The target was an Imm7 family immunity protein.

Target sequence: MFEYHAWAMLEPEGGSEAEDALADALNARIAELDDATRESFRVTRLNALMVHASGLRNRTQGAVLSLFEWLARECPQAYGLIYFRGEDLGADGLYRFEVMRIHRGTIQYLEDRYFTDAP

Starting binder sequence: GLIKIIIKILNRITKRLVRITNRRIHEVVARMKAAGGNASEEDKKEFKALVKLAKFLFKILYYLPD

Folding the sequences together gives this model.
């Protein structure tokens, strides 16, 4: 099973023209995803460009994480959190969330501190 | 069709069983941690069985249409 709950705030330098270009590139990449993965994405432009993705899938969907990694590189001003848990149990047998944090062009994979007990 | 409805039900039930199984694993681990080095043999057996079940459920989902 693969579960993800993700968001990113996207504030590129260069005003509305840069924002429009980033939105177009983002929507183009989302359009290339398989139908089920694409359905889980939402791009909004209410005072800011933002992207959200949430899904409960049978198998790992690496394209979800790769898209957010691309965003972190494409937009160094972007920040967000990608909560996910895959098919692997931890060494202790626990099915844990991991968090991919994007911030100032940096990507970090962190252990979740909020759902250390079962949700 | 009927086959698609059955597959949807199997997906939903199996994913719910994963959540229930993971919750029970967390409960057993919490009990064993609270016991320190004195975890009961019953809890150790339950933990191993639940881990096996979780792995089996993940394998079922892997082969089901998404």
């Amino acid at each position: 099973m693969f579960e993800y709950h993700a968001w990113a705030m996207l504030e590129p330098e260069g005003g509305s023209e840069a924002e429009d270009a980033l939105a177009d590139a983002l929507n183009a990449r989302i359009a290339e995803l398989d139908d089920a993965t694409r359905e889980s994405f939402r791009v909004t432009r209410l005072n800011a460009l933002m992207v959200h993705a949430s899904g409960l899938r049978n198998r790992t969907q690496g394209a979800v994480l790769s898209l957010f990694e691309w965003l972190a590189r494409e937009c160094p001003q972007a920040y967000g959190l990608i909560y996910f848990r895959g098919e692997d149990l931890g060494a202790d047998g626990l099915y844990r969330f991991e968090v991919m944090r994007i911030h100032r062009g940096t990507i970090q994979y962190l252990e979740d501190r909020y759902f250390t007990d079962a949700p | 069709g009927l086959i698609k409805i059955i597959i949807k039900i199997l997906n939903r039930i199996t994913k719910r069983l994963v959540r229930i199984t993971n919750r029970r694993i967390h409960e057993v681990v919490a009990r064993m941690k609270a016991a320190g080095g004195n975890a009961s043999e019953e809890d150790k057996k339950e933990f191993k069985a639940l881990v096996k079940l979780a792995k089996f459920l993940f394998k079922i989902l892997y082969y089901l249409p998404d």

All structures and outcomes described here were computed rather than measured, and real binding may differ.

## Design 1: positions 55 and 64

The mutations p.Lys55Phe and p.Leu64Phe greatly hurt predicted binding, so the starting binder remained the working design. Binder Lys55 had rested against target Leu89, while the Leu64 backbone had hydrogen-bonded to target Asn58 and Arg59. The variant could not be placed reliably, leaving the responsible mutation unknown.

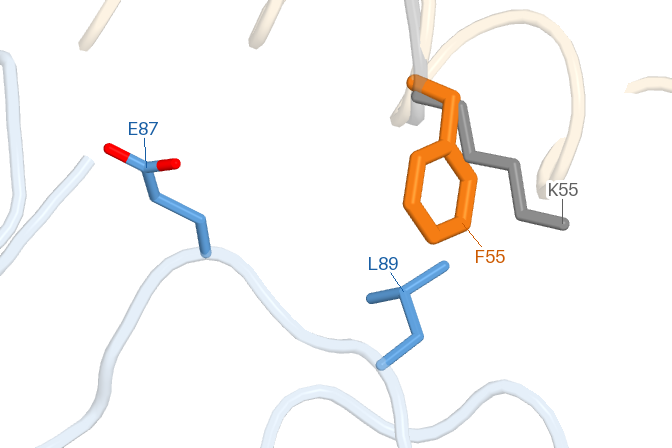
The p.Lys55Phe mutation overlaid on the earlier pose, with the old side chain gray, the new one orange, and target Glu87 and Leu89 blue. Dashes in these pictures mark polar contacts in a single prediction; the text counts only contacts that most of the models share.

## Design 2: positions 15 and 55

When p.Lys15Ala and p.Lys55Met were introduced, modelled binding became much looser. Binder Lys15 had lain against target Met1 and Leu56 and hydrogen-bonded to Asn58 and the Leu56 backbone. Alanine lacks that reach and polarity, a plausible cost, but no dependable pose emerged and Lys55 had also been replaced.

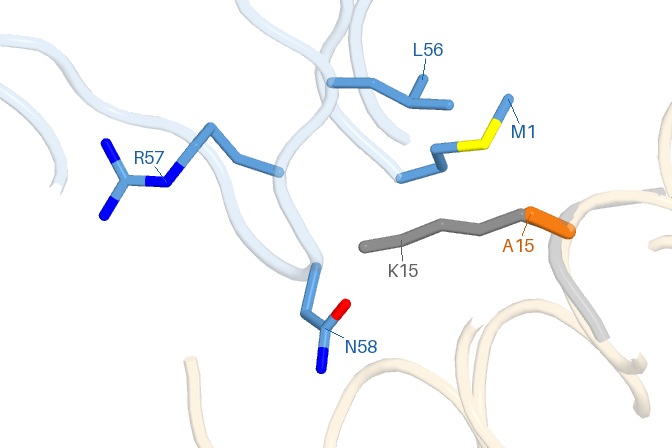
The p.Lys15Ala mutation overlaid on the earlier pose, with target Met1, Leu56, Arg57 and Asn58.

## Design 3: position 65

With p.Pro65Asn alone, the binder was predicted to fall far short of the working design. The backbone of binder Pro65 had hydrogen-bonded to target Asn58, whereas the variant had no reliable placement. Asparagine could offer the same bond, suggesting that proline's rigidity helped shape the binder's terminal loop.

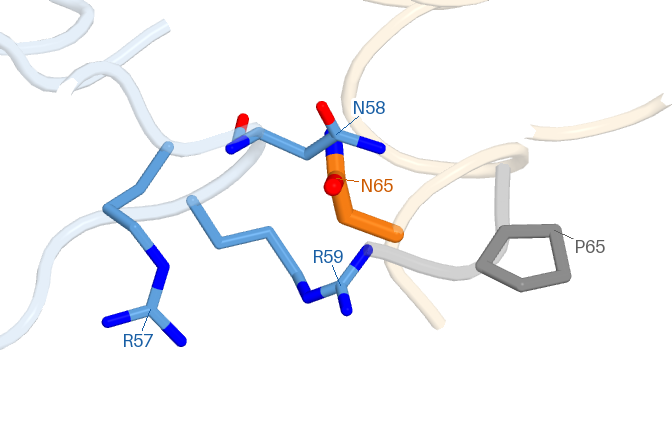
The p.Pro65Asn mutation overlaid on the earlier pose, with target Arg57, Asn58 and Arg59.

## Design 4: positions 23 and 62

Together, p.Arg23Phe and p.Tyr62Glu hurt predicted binding. Binder Phe23 still touched target Ala118 but lost arginine's hydrogen bond to the Pro119 backbone. Binder Glu62 kept the backbone bond to target Arg59, gave up tyrosine's packing there and put a negative charge near target Glu87. Either repulsion or the lost contacts could have been responsible.

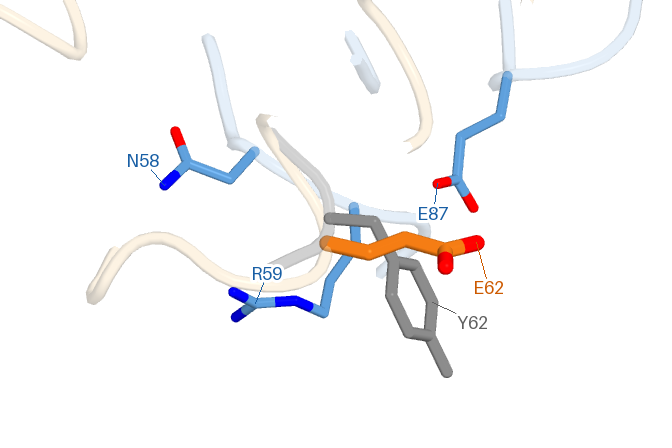
The p.Tyr62Glu mutation with target Asn58, Arg59 and Glu87.

## Design 5: positions 22 and 65

Introducing p.Asn22Val and p.Pro65Leu gave much looser computed binding and no trustworthy pose. Binder Asn22 had touched target Tyr95 and hydrogen-bonded to its backbone, a bond valine's side chain cannot make. However, replacing Pro65 had already been damaging by itself, so the cost of Val22 remained uncertain.

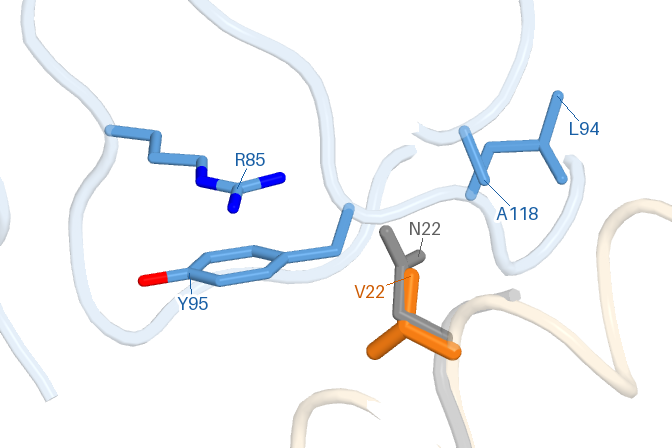
The p.Asn22Val mutation overlaid on the earlier pose, with target Arg85, Leu94, Tyr95 and Ala118.

## Design 6: position 54

With p.Ala54Leu, the binder outperformed the working design in prediction and replaced it. In the second helix, Ala54 had grazed target Leu89, and Leu54 only brushed target Tyr95. Binder His26 gained a hydrogen bond to the Tyr95 backbone, while Phe47 and Phe58 lost packing against target Gly93 and Leu89, respectively. Leucine may have filled this hydrophobic region better, but the contacts did not clearly explain the gain.

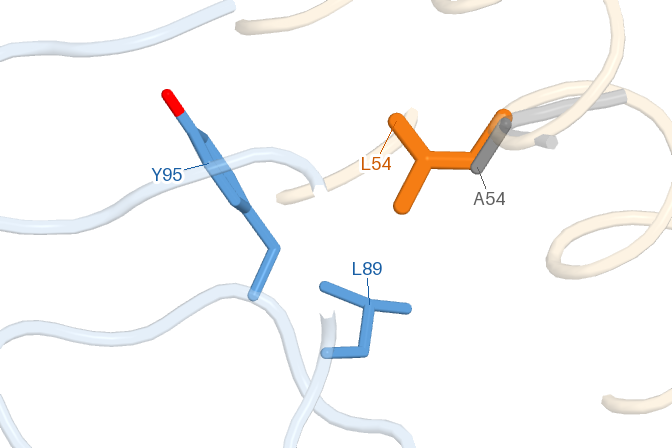
The p.Ala54Leu mutation with target Leu89 and Tyr95.

## Design 7: positions 19 and 25

The pair p.Arg19Tyr and p.Ile25Leu left predicted binding about the same and was not retained. Both first-helix positions had made only glancing contact. Tyr19 now lay against target Met1 and Leu56 and hydrogen-bonded to Glu3, while binder Leu25 met target Leu94. Binder Phe58 regained target Leu89, but binder His26 lost its bond to target Tyr95. The added contacts thus brought no clear advantage.

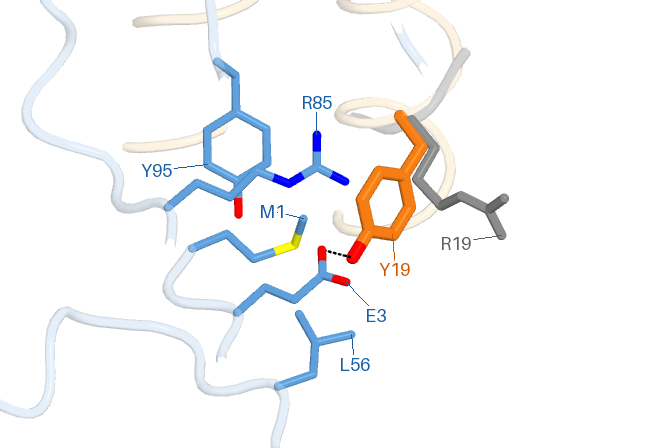
The p.Arg19Tyr mutation with target Met1, Glu3, Leu56, Arg85 and Tyr95.

## Design 8: position 61

When p.Leu61Tyr was introduced, modelled binding loosened greatly. Like leucine, binder Tyr61 touched target Met1 and Asn58, but it bonded to Asn58 through its side chain instead of its backbone. Binder Asn11 and Lys15 both lost their hydrogen bonds to Asn58, suggesting that the larger ring disrupted this polar network.

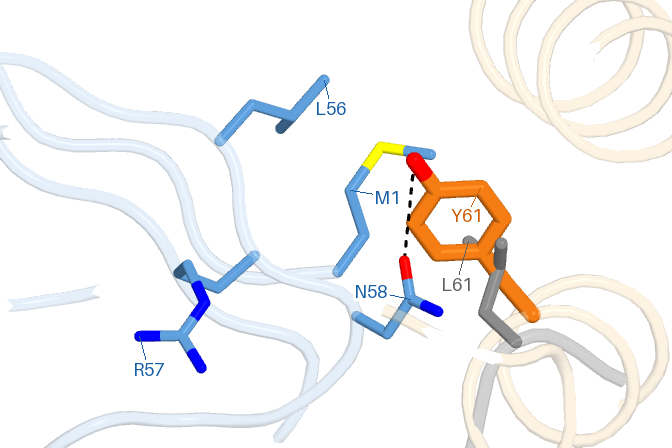
The p.Leu61Tyr mutation with target Met1, Leu56, Arg57 and Asn58.

## Design 9: positions 19 and 47

Carrying p.Arg19Tyr and p.Phe47His, the binder was predicted to outperform the working design, and both mutations were kept. Tyr19 again turned a marginal contact with target Met1 into packing and hydrogen-bonded to Glu3. Binder Phe47 had merely skimmed target Leu94, whereas His47 bonded to the backbone of target Asp92.

Binder Ile25, Val51 and Leu54 also settled against target Leu94, Gly93 and Leu89, respectively, although binder Arg23 and His26 each lost a bond to the target backbone. A polar residue at 47 may have seated this target loop better, but neither mutation was tested alone.

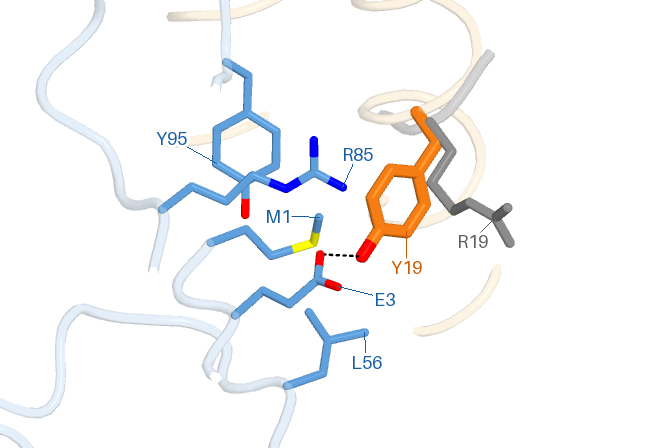
The p.Arg19Tyr mutation beside target Met1, Glu3, Leu56, Arg85 and Tyr95.

## Design 10: positions 61 and 66

The mutations p.Leu61Ser and p.Asp66Gln hurt predicted binding. Binder Leu61 had engaged target Met1, Asn58 and Arg59, and binder Asp66 had formed a salt bridge with target Arg57. The variant adopted a different pose, in which Ser61 grazed target Ser66 and Gln66 grazed target Glu32. Removing both hydrophobic bulk and charge probably released this end of the binder.

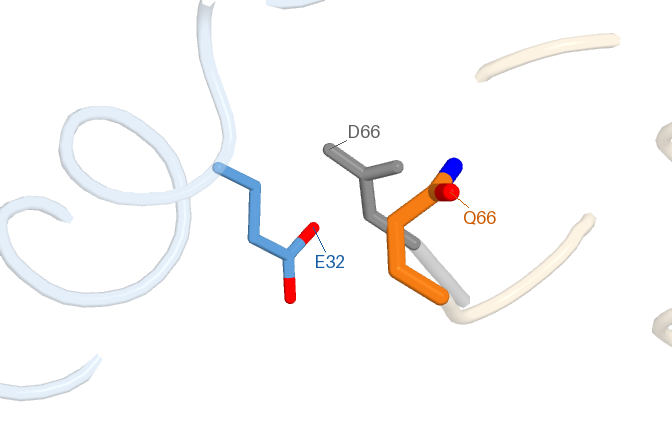
The p.Asp66Gln mutation with target Glu32, the old binder overlaid on the new pose.

## Design 11: position 25

Introducing p.Ile25Leu alone held computed binding roughly steady, and Ile25 stayed. Both isomers rested against target Leu94, which apparently accepted either shape. Binder Val29 also reached Leu94, and binder Arg23 regained its bond to target Pro119, without clear benefit.

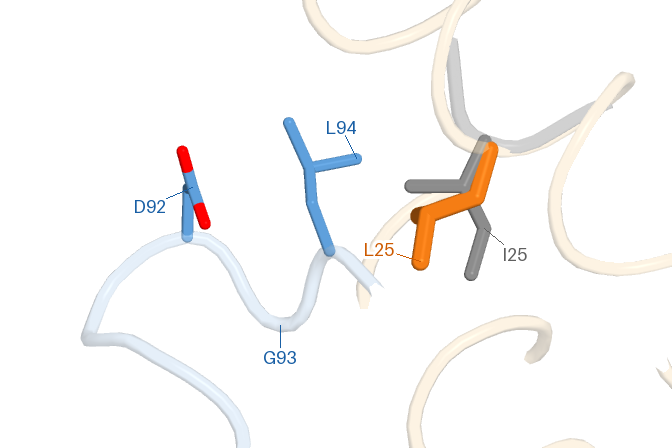
The p.Ile25Leu mutation with target Asp92, Gly93 and Leu94.

## Design 12: positions 15 and 62

With p.Lys15Leu and p.Tyr62Trp, the binder underperformed the working design in prediction. Leu15 preserved packing against target Met1 and Leu56 but lost lysine's hydrogen bond to Asn58. Binder Trp62 kept the contacts with target Arg59 and added packing and a hydrogen bond to Glu87.

In the binder's loop, Pro65 lost its bond to Asn58, while Asp66 lost packing against target Arg57 and gained a salt bridge to Arg59. The thinner network around Asn58 may have outweighed the gains.

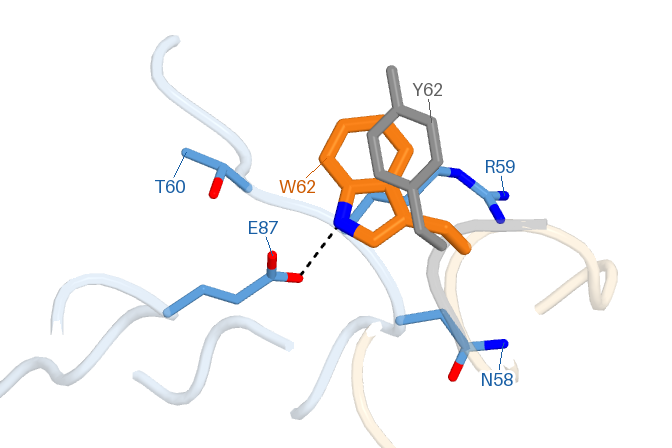
The p.Tyr62Trp mutation with target Asn58, Arg59, Thr60 and Glu87.

## Design 13: position 62

The single mutation p.Tyr62Arg made little difference to predicted binding and was not kept. Binder Arg62 retained the backbone bond to target Arg59 and exchanged tyrosine's packing for a salt bridge with target Glu87. The two interactions seemed to be of similar value.

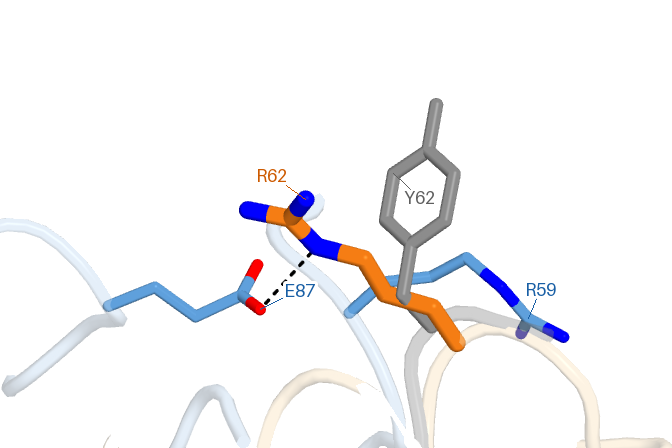
The p.Tyr62Arg mutation with target Arg59 and Glu87.

## Design 14: positions 22 and 54

When p.Asn22Gln and p.Leu54Lys were introduced, modelled binding became looser. Binder Gln22 preserved the contacts with target Tyr95 and also reached Leu94 and Pro119. Binder Lys54 still lay against target Leu89 and added a bond to the Gly93 backbone. Elsewhere, contacts grew at target Leu56, while binder Arg23 left target Ala118. These mostly added contacts did not explain the decline, though placing a charge in hydrophobic surroundings may have been costly.

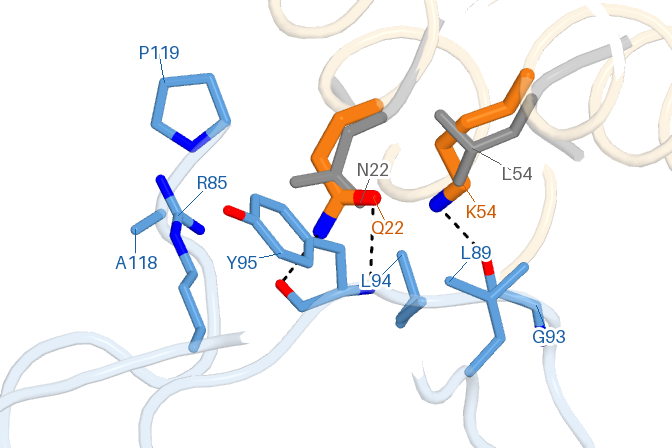
The p.Asn22Gln and p.Leu54Lys mutations with target residues including Leu89, Gly93, Leu94, Tyr95 and Pro119.

## Design 15: positions 19 and 58

With p.Tyr19Arg and p.Phe58Leu, the binder was predicted to perform far below the working design. Arg19 made no stable contact, forfeiting tyrosine's interactions with target Met1 and Glu3. Binder Phe58 had spanned target Met1, Glu87, Leu89 and Tyr95, but leucine reached only Met1 and Leu89. Earlier working designs had tolerated Arg19, which cast suspicion on the lost ring at 58 without isolating its effect.

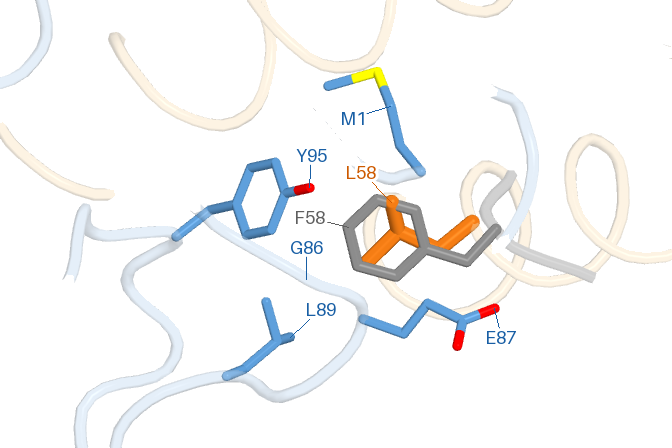
The p.Phe58Leu mutation with target Met1, Gly86, Glu87, Leu89 and Tyr95.

## Design 16: positions 27 and 66

Together, p.Glu27Pro and p.Asp66Glu helped predicted binding and entered the working design. Binder position 27 had no stable target contact before or after. Glu66 kept the salt bridge to target Arg57 and the packing against Arg57 and Asn58, but lost aspartate's bond to the Asn58 backbone.

Binder Val29 gained contact with target Asp92 and Leu94, while binder Arg23 left target Ala118 and binder Pro65 lost its bond to Asn58. Proline may have bent the first helix, or the longer acid may have suited Arg57, but the contacts did not settle the cause.

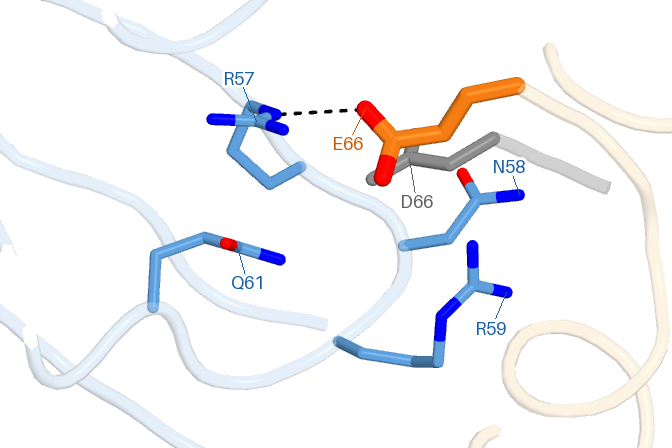
The p.Asp66Glu mutation with target Arg57, Asn58, Arg59 and Gln61.

## What the predictions favored

Design 16 was the best overall, with a confidently modelled interface and far better predicted binding than the starting binder. It carried p.Arg19Tyr, p.Glu27Pro, p.Phe47His, p.Ala54Leu and p.Asp66Glu.

Final binder sequence: GLIKIIIKILNRITKRLVYITNRRIHPVVARMKAAGGNASEEDKKEHKALVKLLKFLFKILYYLPE

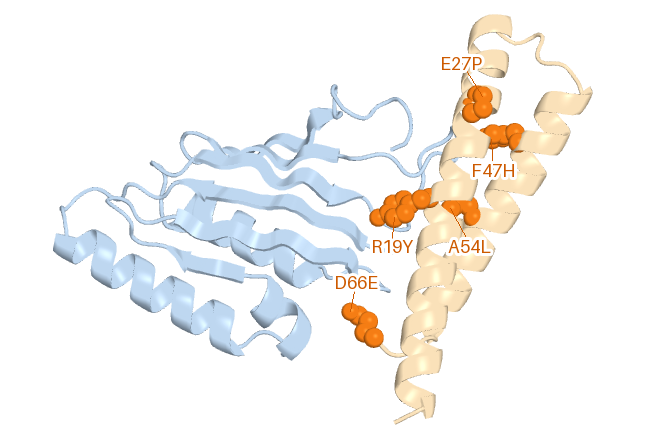
The final complex, with the target pale blue, the binder pale orange and side chains that differ from the start as orange spheres.

Around target Arg57, Asn58 and Arg59, the predictions favored hydrogen-bonding side chains at binder positions 11 and 15, leucine at 61, proline at 65 and an acid at 66. The binder backbone at 61, 62 and 64 completed this network. Position 62 accepted tyrosine or arginine.

Across target Met1, Leu89, Leu94 and Tyr95, they favored hydrophobic cover from binder Val18, Val29, Leu54, aromatic Phe58, and isoleucine or leucine at 25. Polar groups bordered this patch: binder Tyr19 bonded to target Glu3, and binder Asn22, His26 and His47 bonded to the target backbone.

The clearest changes to avoid were tyrosine at binder position 61 and asparagine at 65, each strongly disfavored alone. Paired mutations argued less directly against replacing binder Lys15, Asn22 or Lys55, shrinking Phe58 or Leu61, neutralizing position 66, placing lysine at 54, or setting an acid at 62 beside target Glu87.